# Design review of a minibinder against a Eubacterium phosphoesterase

The target was a phosphoesterase from Eubacterium.

Target sequence: MRIGVVSDSHGNSRTLKQAIDAMGPVAVIFHLGDYVSDGESIKRMVDIPVITLRGNMDIGYEEGEDFVKTQFGGKTIIACHGHEFGVKGSLNTLFYKAKSEGADIVLYGHTHMPLVEKEEGILFMNPGALTYSHPGVDKSYGVLTIEDDVVNGEIHSVK

Starting binder: QERVELPVTSDPELQAALAEFRAARRRLRAERPGRRPPRSLLRVRYRAGGELGFLLSWRNDGVLENVFVDTAEEAARELERR

Predicted structure:
Amino acid sequence: MRIGVVSDSHGNSRTLKQAIDAMGPVAVIFHLGDYVSDGESIKRMVDIPVITLRGNMDIGYEEGEDFVKTQFGGKTIIACHGHEFGVKGSLNTLFYKAKSEGADIVLYGHTHMPLVEKEEGILFMNPGALTYSHPGVDKSYGVLTIEDDVVNGEIHSVK
Amino acid sequence: QERVELPVTSDPELQAALAEFRAARRRLRAERPGRRPPRSLLRVRYRAGGELGFLLSWRNDGVLENVFVDTAEEAARELERR
């Protein structure tokens, strides 16, 4: 089972479509916010579920979620944009939230820095951004794979 | 009952899947009369391999929660478990 993860597209609809096409077949797509309207636009591109989170720049939008808890393939995924958990400073608050929710996987964005790391059996993924990023950091998206109780995360660059 | 929102569709395969979901629900509710699941939304979609996927959604204290399962029976079980 494959899961697509994108974030921080900031209105870059061409790169977003490029990422969606490049990731190939997935069972669900998470758009982690900035902007909600980008995440909602994916629903018109695909015929699979799309889960959209609200970012720090989505204040005033009624669509999207501040926090989502989803079960896939026997794993518990929590997803958020990350701004409300201070992820630019550290992952500590988000880590304790993940433990309290019984999460196996944490999806977050906001930093524009791709990351796949495990901490105490919890996989953390930031797919990176689909817009301007830090110098030397490519635009990127993530793919989660859940098979036989094993979770893997991959980050893919978008040119 | 009317606490679960189901899609309206003309696709025969989706119609059959929804019928299976409703039948499974009826069996499970008969085992636990009086139980009322949360207000929920069921979505049924084709996957890349042509098989169906079932996404059940509800709110728990304002938080959107989802469960994704492979069969109508699994979806009914998850709903009635809540």

All structures and binding outcomes described here were computed predictions, not measurements.

## 1. A48M+E65D

The A48M+E65D candidate was predicted to bind less strongly than the starting design, which remained the incumbent. The binder's loop residue Ala48 had rested against target Pro25, and Glu65, in its third strand, against target Lys69. The candidate had no reliable placement on the target. Methionine may have been too bulky or aspartate too short, but the effects could not be separated.

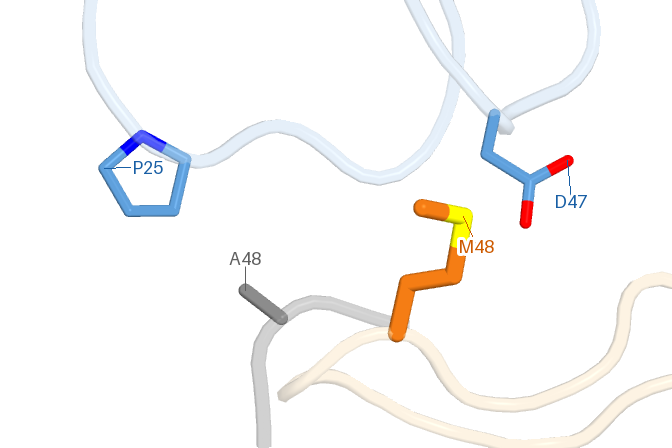
A48M, overlaid on the incumbent's pose, with the old side chain gray, the new one orange, and target Pro25 and Asp47 blue. These views use one predicted model apiece and draw its polar contacts as dashes; the description keeps to bonds found in a majority of the models.

## 2. F68W

Following F68W, predicted binding was reduced. Binder Phe68, in the third strand, had touched target Ala27 and Phe72 and made a backbone hydrogen bond with target Gln71. With tryptophan, the binding mode became uncertain, suggesting that the larger double ring fitted this hydrophobic patch poorly.

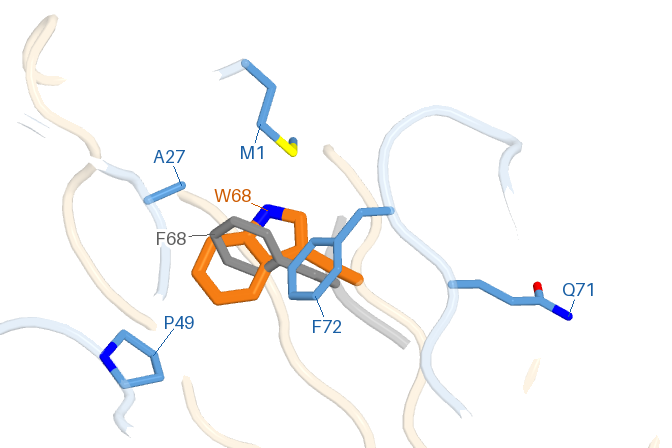
F68W beside target Met1, Ala27, Pro49, Gln71 and Phe72.

## 3. R45N+L55K+E65D

The prediction marked R45N+L55K+E65D as probably a worse binder. Arg45 and Leu55, from the binder's first and second strands, had both leaned on target Pro49, while binder Glu65 met target Lys69. No dependable complex emerged. Asparagine and lysine plausibly made poorer partners for the nonpolar proline ring, although E65D could also have contributed.

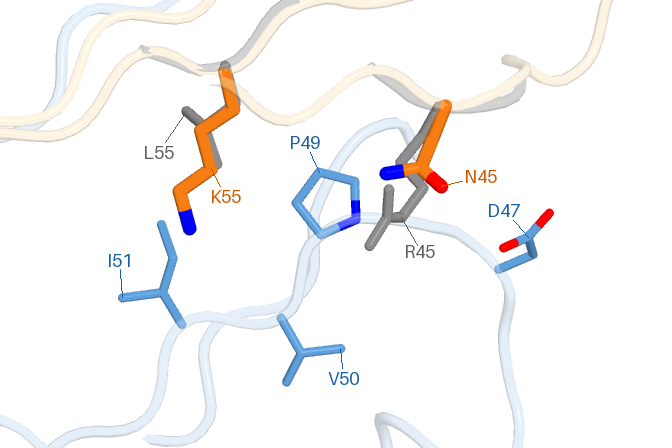
L55K and R45N, overlaid on the incumbent's pose, near target Asp47, Pro49, Val50 and Ile51.

## 4. L55E+L64R

The L55E+L64R candidate was expected to bind more weakly than the incumbent. Binder Leu55 had covered target Pro49, and binder Leu64 had lain against target Glu65 and Val68 while bonding to the backbone of target Lys69. The new contacts could not be established. Both edits put charge where a leucine had met nonpolar surface, a likely cost at either site.

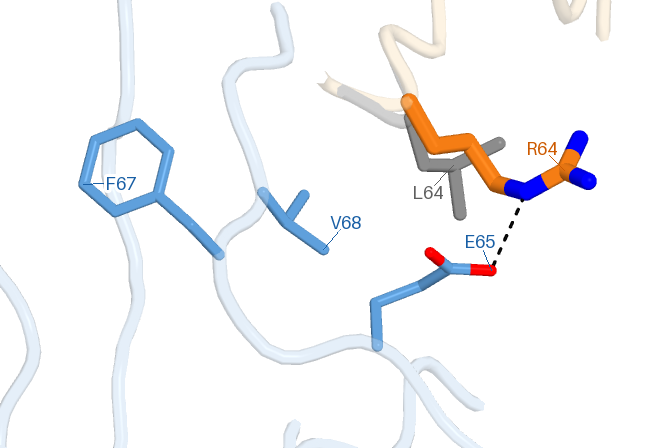
L64R beside target Glu65, Phe67 and Val68.

## 5. A48P

Following A48P, modelled binding was enhanced, and the candidate became the incumbent. Where alanine had touched only target Pro25, proline reached both Pro25 and Val26. Binder Phe68 also gained contacts with target Val28 and Pro49. Proline adds nonpolar surface and restricts the backbone, so it may have held the binder's loop in a shape that seated the interface better.

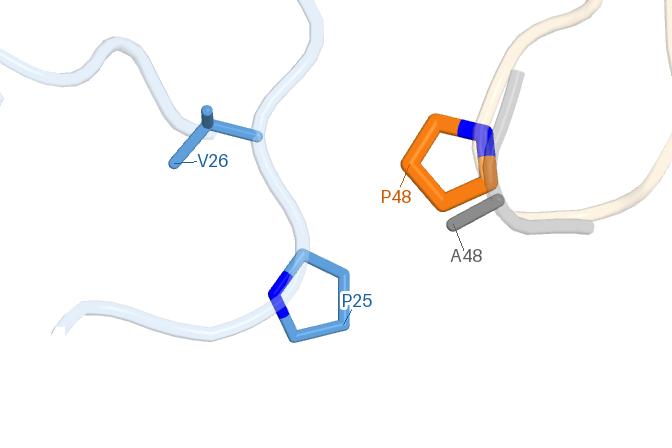
A48P opposite target Pro25 and Val26.

## 6. L55V+V63T+F68M

L55V+V63T+F68M was computed to be a probable improvement, and all three edits were carried forward. Binder Val55 still met target Pro49, and binder Thr63, branched like the valine it replaced, still met target Phe67. Binder Met68 kept target Val28, Phe72 and the backbone bond to Gln71, exchanging Pro49 for Thr70. Binder Arg47 gained a contact with target Phe72. Flexible, nonpolar methionine appeared compatible with the patch, but no single edit could be credited.

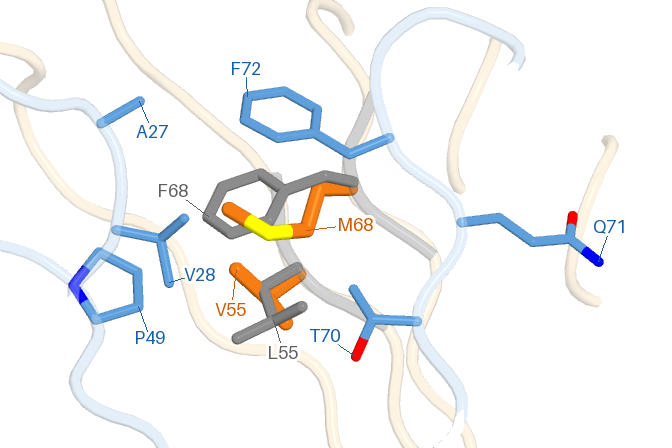
F68M and L55V among target Ala27, Val28, Pro49, Thr70, Gln71 and Phe72.

## 7. V67N+M68E

The V67N+M68E candidate was predicted to bind far less strongly than the incumbent. Binder Val67 had contacted target Gln71, and binder Met68 had sat among target Val28, Thr70 and Phe72. The candidate found no convincing position. Burying glutamate in that largely nonpolar patch would be costly, and asparagine favors a strand less than valine does, so either edit may have disturbed the pairing of the two chains.

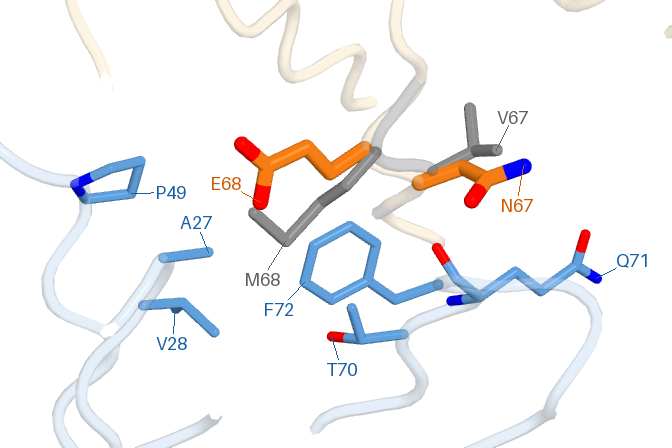
M68E and V67N, overlaid on the incumbent's pose, near target Val28, Pro49, Thr70, Gln71 and Phe72.

## 8. R47L

Following R47L, predicted binding was sharply reduced. Arg47, in the binder's first strand, had lain against target Phe72, whereas leucine made no consistent contact with the target. Arginine's length and its flat, charged tip, which suits aromatic rings, may have supplied an interaction that a shorter hydrophobic side chain could not.

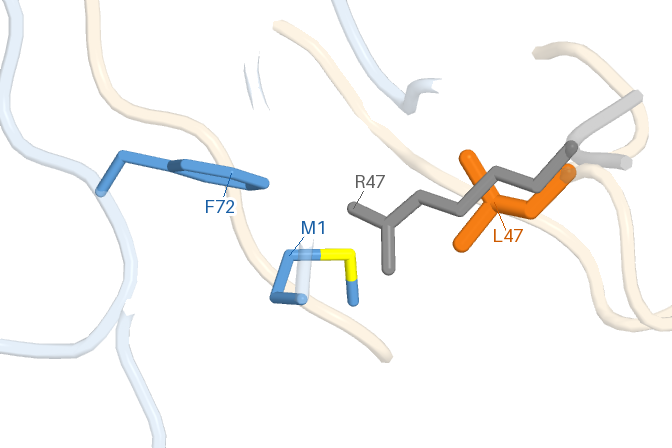
R47L near target Met1 and Phe72.

## 9. R82L

R82L was probably a neutral change for predicted binding, and it was not kept. Arg82, the binder's last residue, had only grazed target Gln71, and leucine had no lasting contact. The terminal side chain seemed to contribute little in this design.

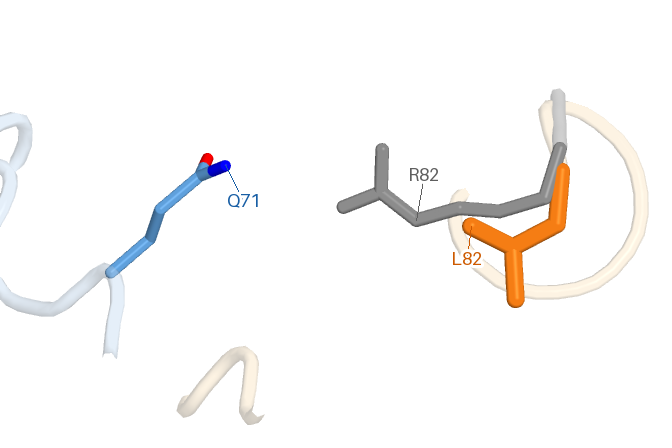
R82L near target Gln71.

## 10. N66E

The N66E candidate was modelled as binding much more weakly than the incumbent. Asn66, midway along the binder's third strand, had formed backbone hydrogen bonds with target Lys69 and Gln71, and had both touched and hydrogen-bonded to target Thr70. Glutamate left the complex poorly defined. Its side chain is longer, charged and unable to donate a hydrogen bond, any of which might have upset this close fit.

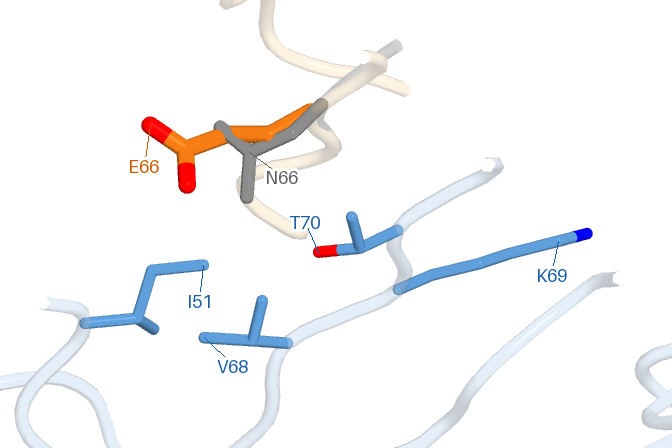
N66E, overlaid on the incumbent's pose, near target Ile51, Val68, Lys69 and Thr70.

## 11. R45F

Following R45F, computed binding was enhanced, and the edit joined the incumbent. Binder Phe45 rested on target Pro49, just as arginine had, so the contact partner alone did not explain the gain. Aromatic faces stack well against proline rings, and the same contact may simply have become more favorable.

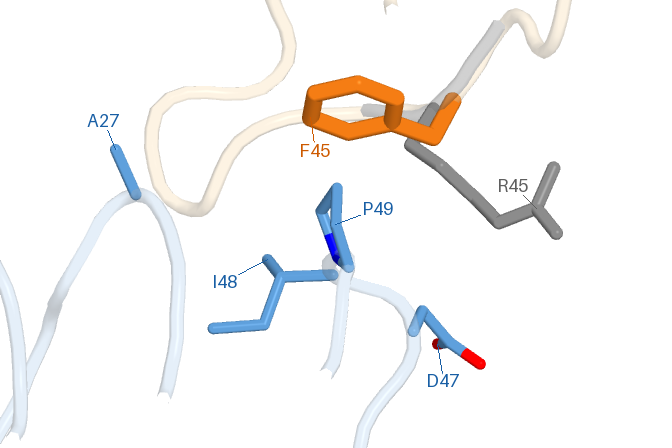
R45F beside target Ala27, Asp47, Ile48 and Pro49.

## 12. E65L+V67N+M68Y

The prediction marked E65L+V67N+M68Y as probably a far worse binder. In the incumbent, binder Glu65 had met target Lys69, binder Val67 target Gln71, and binder Met68 target Val28, Pro49, Thr70 and Phe72. No trustworthy arrangement was obtained for the candidate. Losing a negative charge beside lysine, weakening the strand and burying tyrosine's hydroxyl were all possible causes, none tested alone.

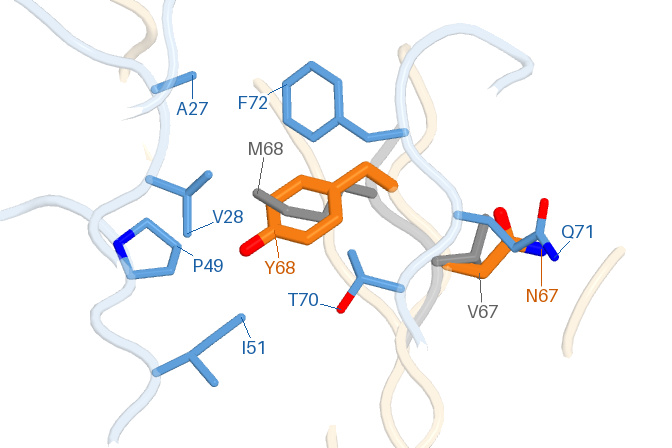
M68Y and V67N among target Val28, Pro49, Ile51, Thr70, Gln71 and Phe72.

## 13. T63S+N66L

The T63S+N66L candidate was expected to bind far less strongly than the incumbent. Binder Thr63 had touched target Phe67, and binder Asn66 had hydrogen-bonded to target Thr70. The candidate could not be placed with confidence. Serine removed a methyl group, while leucine kept roughly asparagine's size without its polar amide. Together with N66E, this suggested a need for the amide, though T63S may have shared the blame.

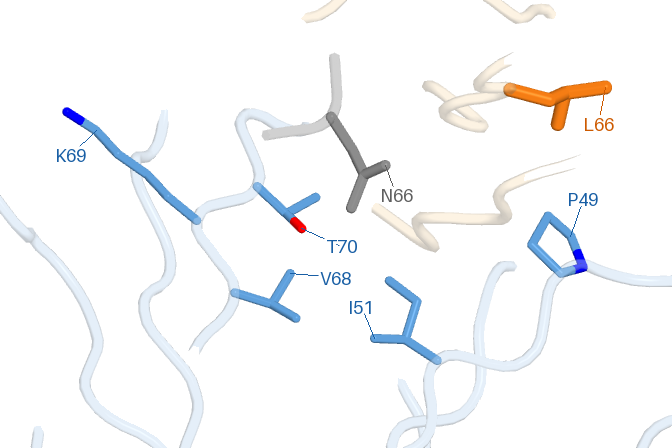
N66L, overlaid on the incumbent's pose, near target Pro49, Ile51, Val68, Lys69 and Thr70.

## 14. D61S+M68W

Following D61S+M68W, predicted binding was greatly reduced. Binder loop position 61 made no persistent target contact before or after. Binder Trp68 retained target Val28, Pro49, Phe72 and the backbone bond to Gln71, but lost Thr70. Binder Arg47 and Val55 parted from target Phe72 and Pro49, respectively, and a hydrogen bond that binder Arg82 by then made to target Gln71 disappeared. As with F68W, tryptophan seemed too large, perhaps prying its neighbors off the target.

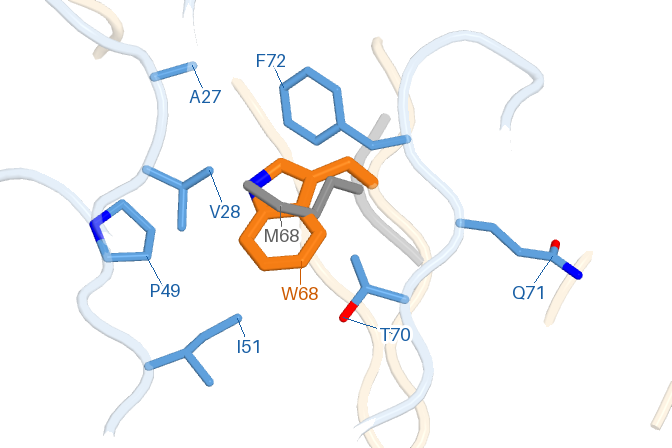
M68W among target Val28, Pro49, Ile51, Thr70, Gln71 and Phe72.

## 15. R59K+N66F

R59K+N66F was computed to be, in all likelihood, a much poorer binder. Arg59, in the binder's second strand, had formed a salt bridge with target Glu65, while binder Asn66 had engaged target Lys69, Thr70 and Gln71. The candidate's binding mode was unresolved. Lysine kept the charge with less reach, whereas phenylalanine replaced a small amide with a bulky ring, making N66F the likelier, though unproven, cause.

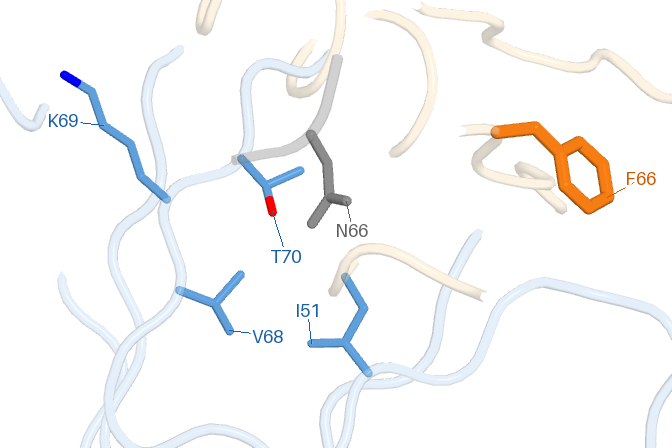
N66F, overlaid on the incumbent's pose, near target Ile51, Val68, Lys69 and Thr70.

## 16. M68F+R82N

The M68F+R82N candidate was predicted to bind more strongly than the incumbent and replaced it. Binder Phe68 kept all of methionine's contacts and added target Ile51, while binder Asn82 gave up the hydrogen bond to target Gln71. Binder Thr63 gained target Val68, and binder Leu64 added a backbone bond to target Phe67. Binder Arg47 moved from target Phe72 to Met1, and binder Val55 left target Pro49. Phenylalanine plausibly filled the patch better in this setting, although the edits were not separated and the reverse swap had been part of an earlier gain.

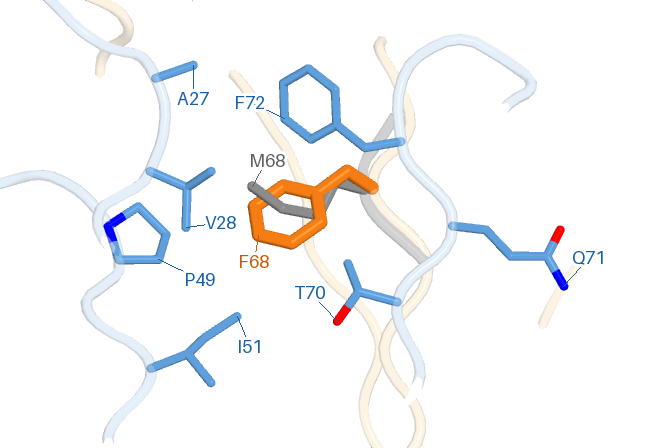
M68F among target Val28, Pro49, Ile51, Thr70, Gln71 and Phe72.

## What the predictions favored

Candidate 16 was the best overall, with a confidently modelled interface and far better predicted binding than the start. It differed from the start by R45F+A48P+L55V+V63T+R82N, position 68 having returned to phenylalanine.

Final binder: QERVELPVTSDPELQAALAEFRAARRRLRAERPGRRPPRSLLRVFYRPGGELGFVLSWRNDGTLENVFVDTAEEAARELERN

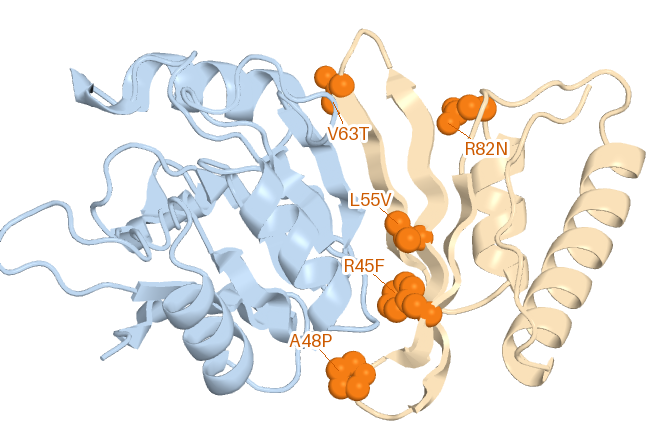
The final complex, with the target pale blue, the binder pale orange, and side chains that differ from the start as orange spheres.

The predictions favored a binder whose third strand paired with the target's backbone at Phe67, Lys69 and Gln71, through binder positions 64, 66 and 68. They preferred leucine at 64 against target Val68, asparagine at 66 bonded to target Thr70, and phenylalanine at 68 among target Val28, Pro49, Ile51 and Phe72, with methionine a workable alternative.

Around that strand, they favored an aromatic ring at binder position 45 over target Pro49, proline at 48 against target Pro25 and Val26, and arginine at 47. The binder's Arg59 salt bridge, Glu65 and Val67 appeared worth retaining, although they were changed only in combinations. Binder Val55 and Thr63 were accommodated, and position 82 was permissive.

The predictions argued against tryptophan at binder position 68, glutamate at 66 and leucine at 47, each unfavorable alone. On the weaker evidence of combined edits, they also disfavored hydrophobic residues at 66, glutamate or tyrosine at 68, and charge at 55 or 64.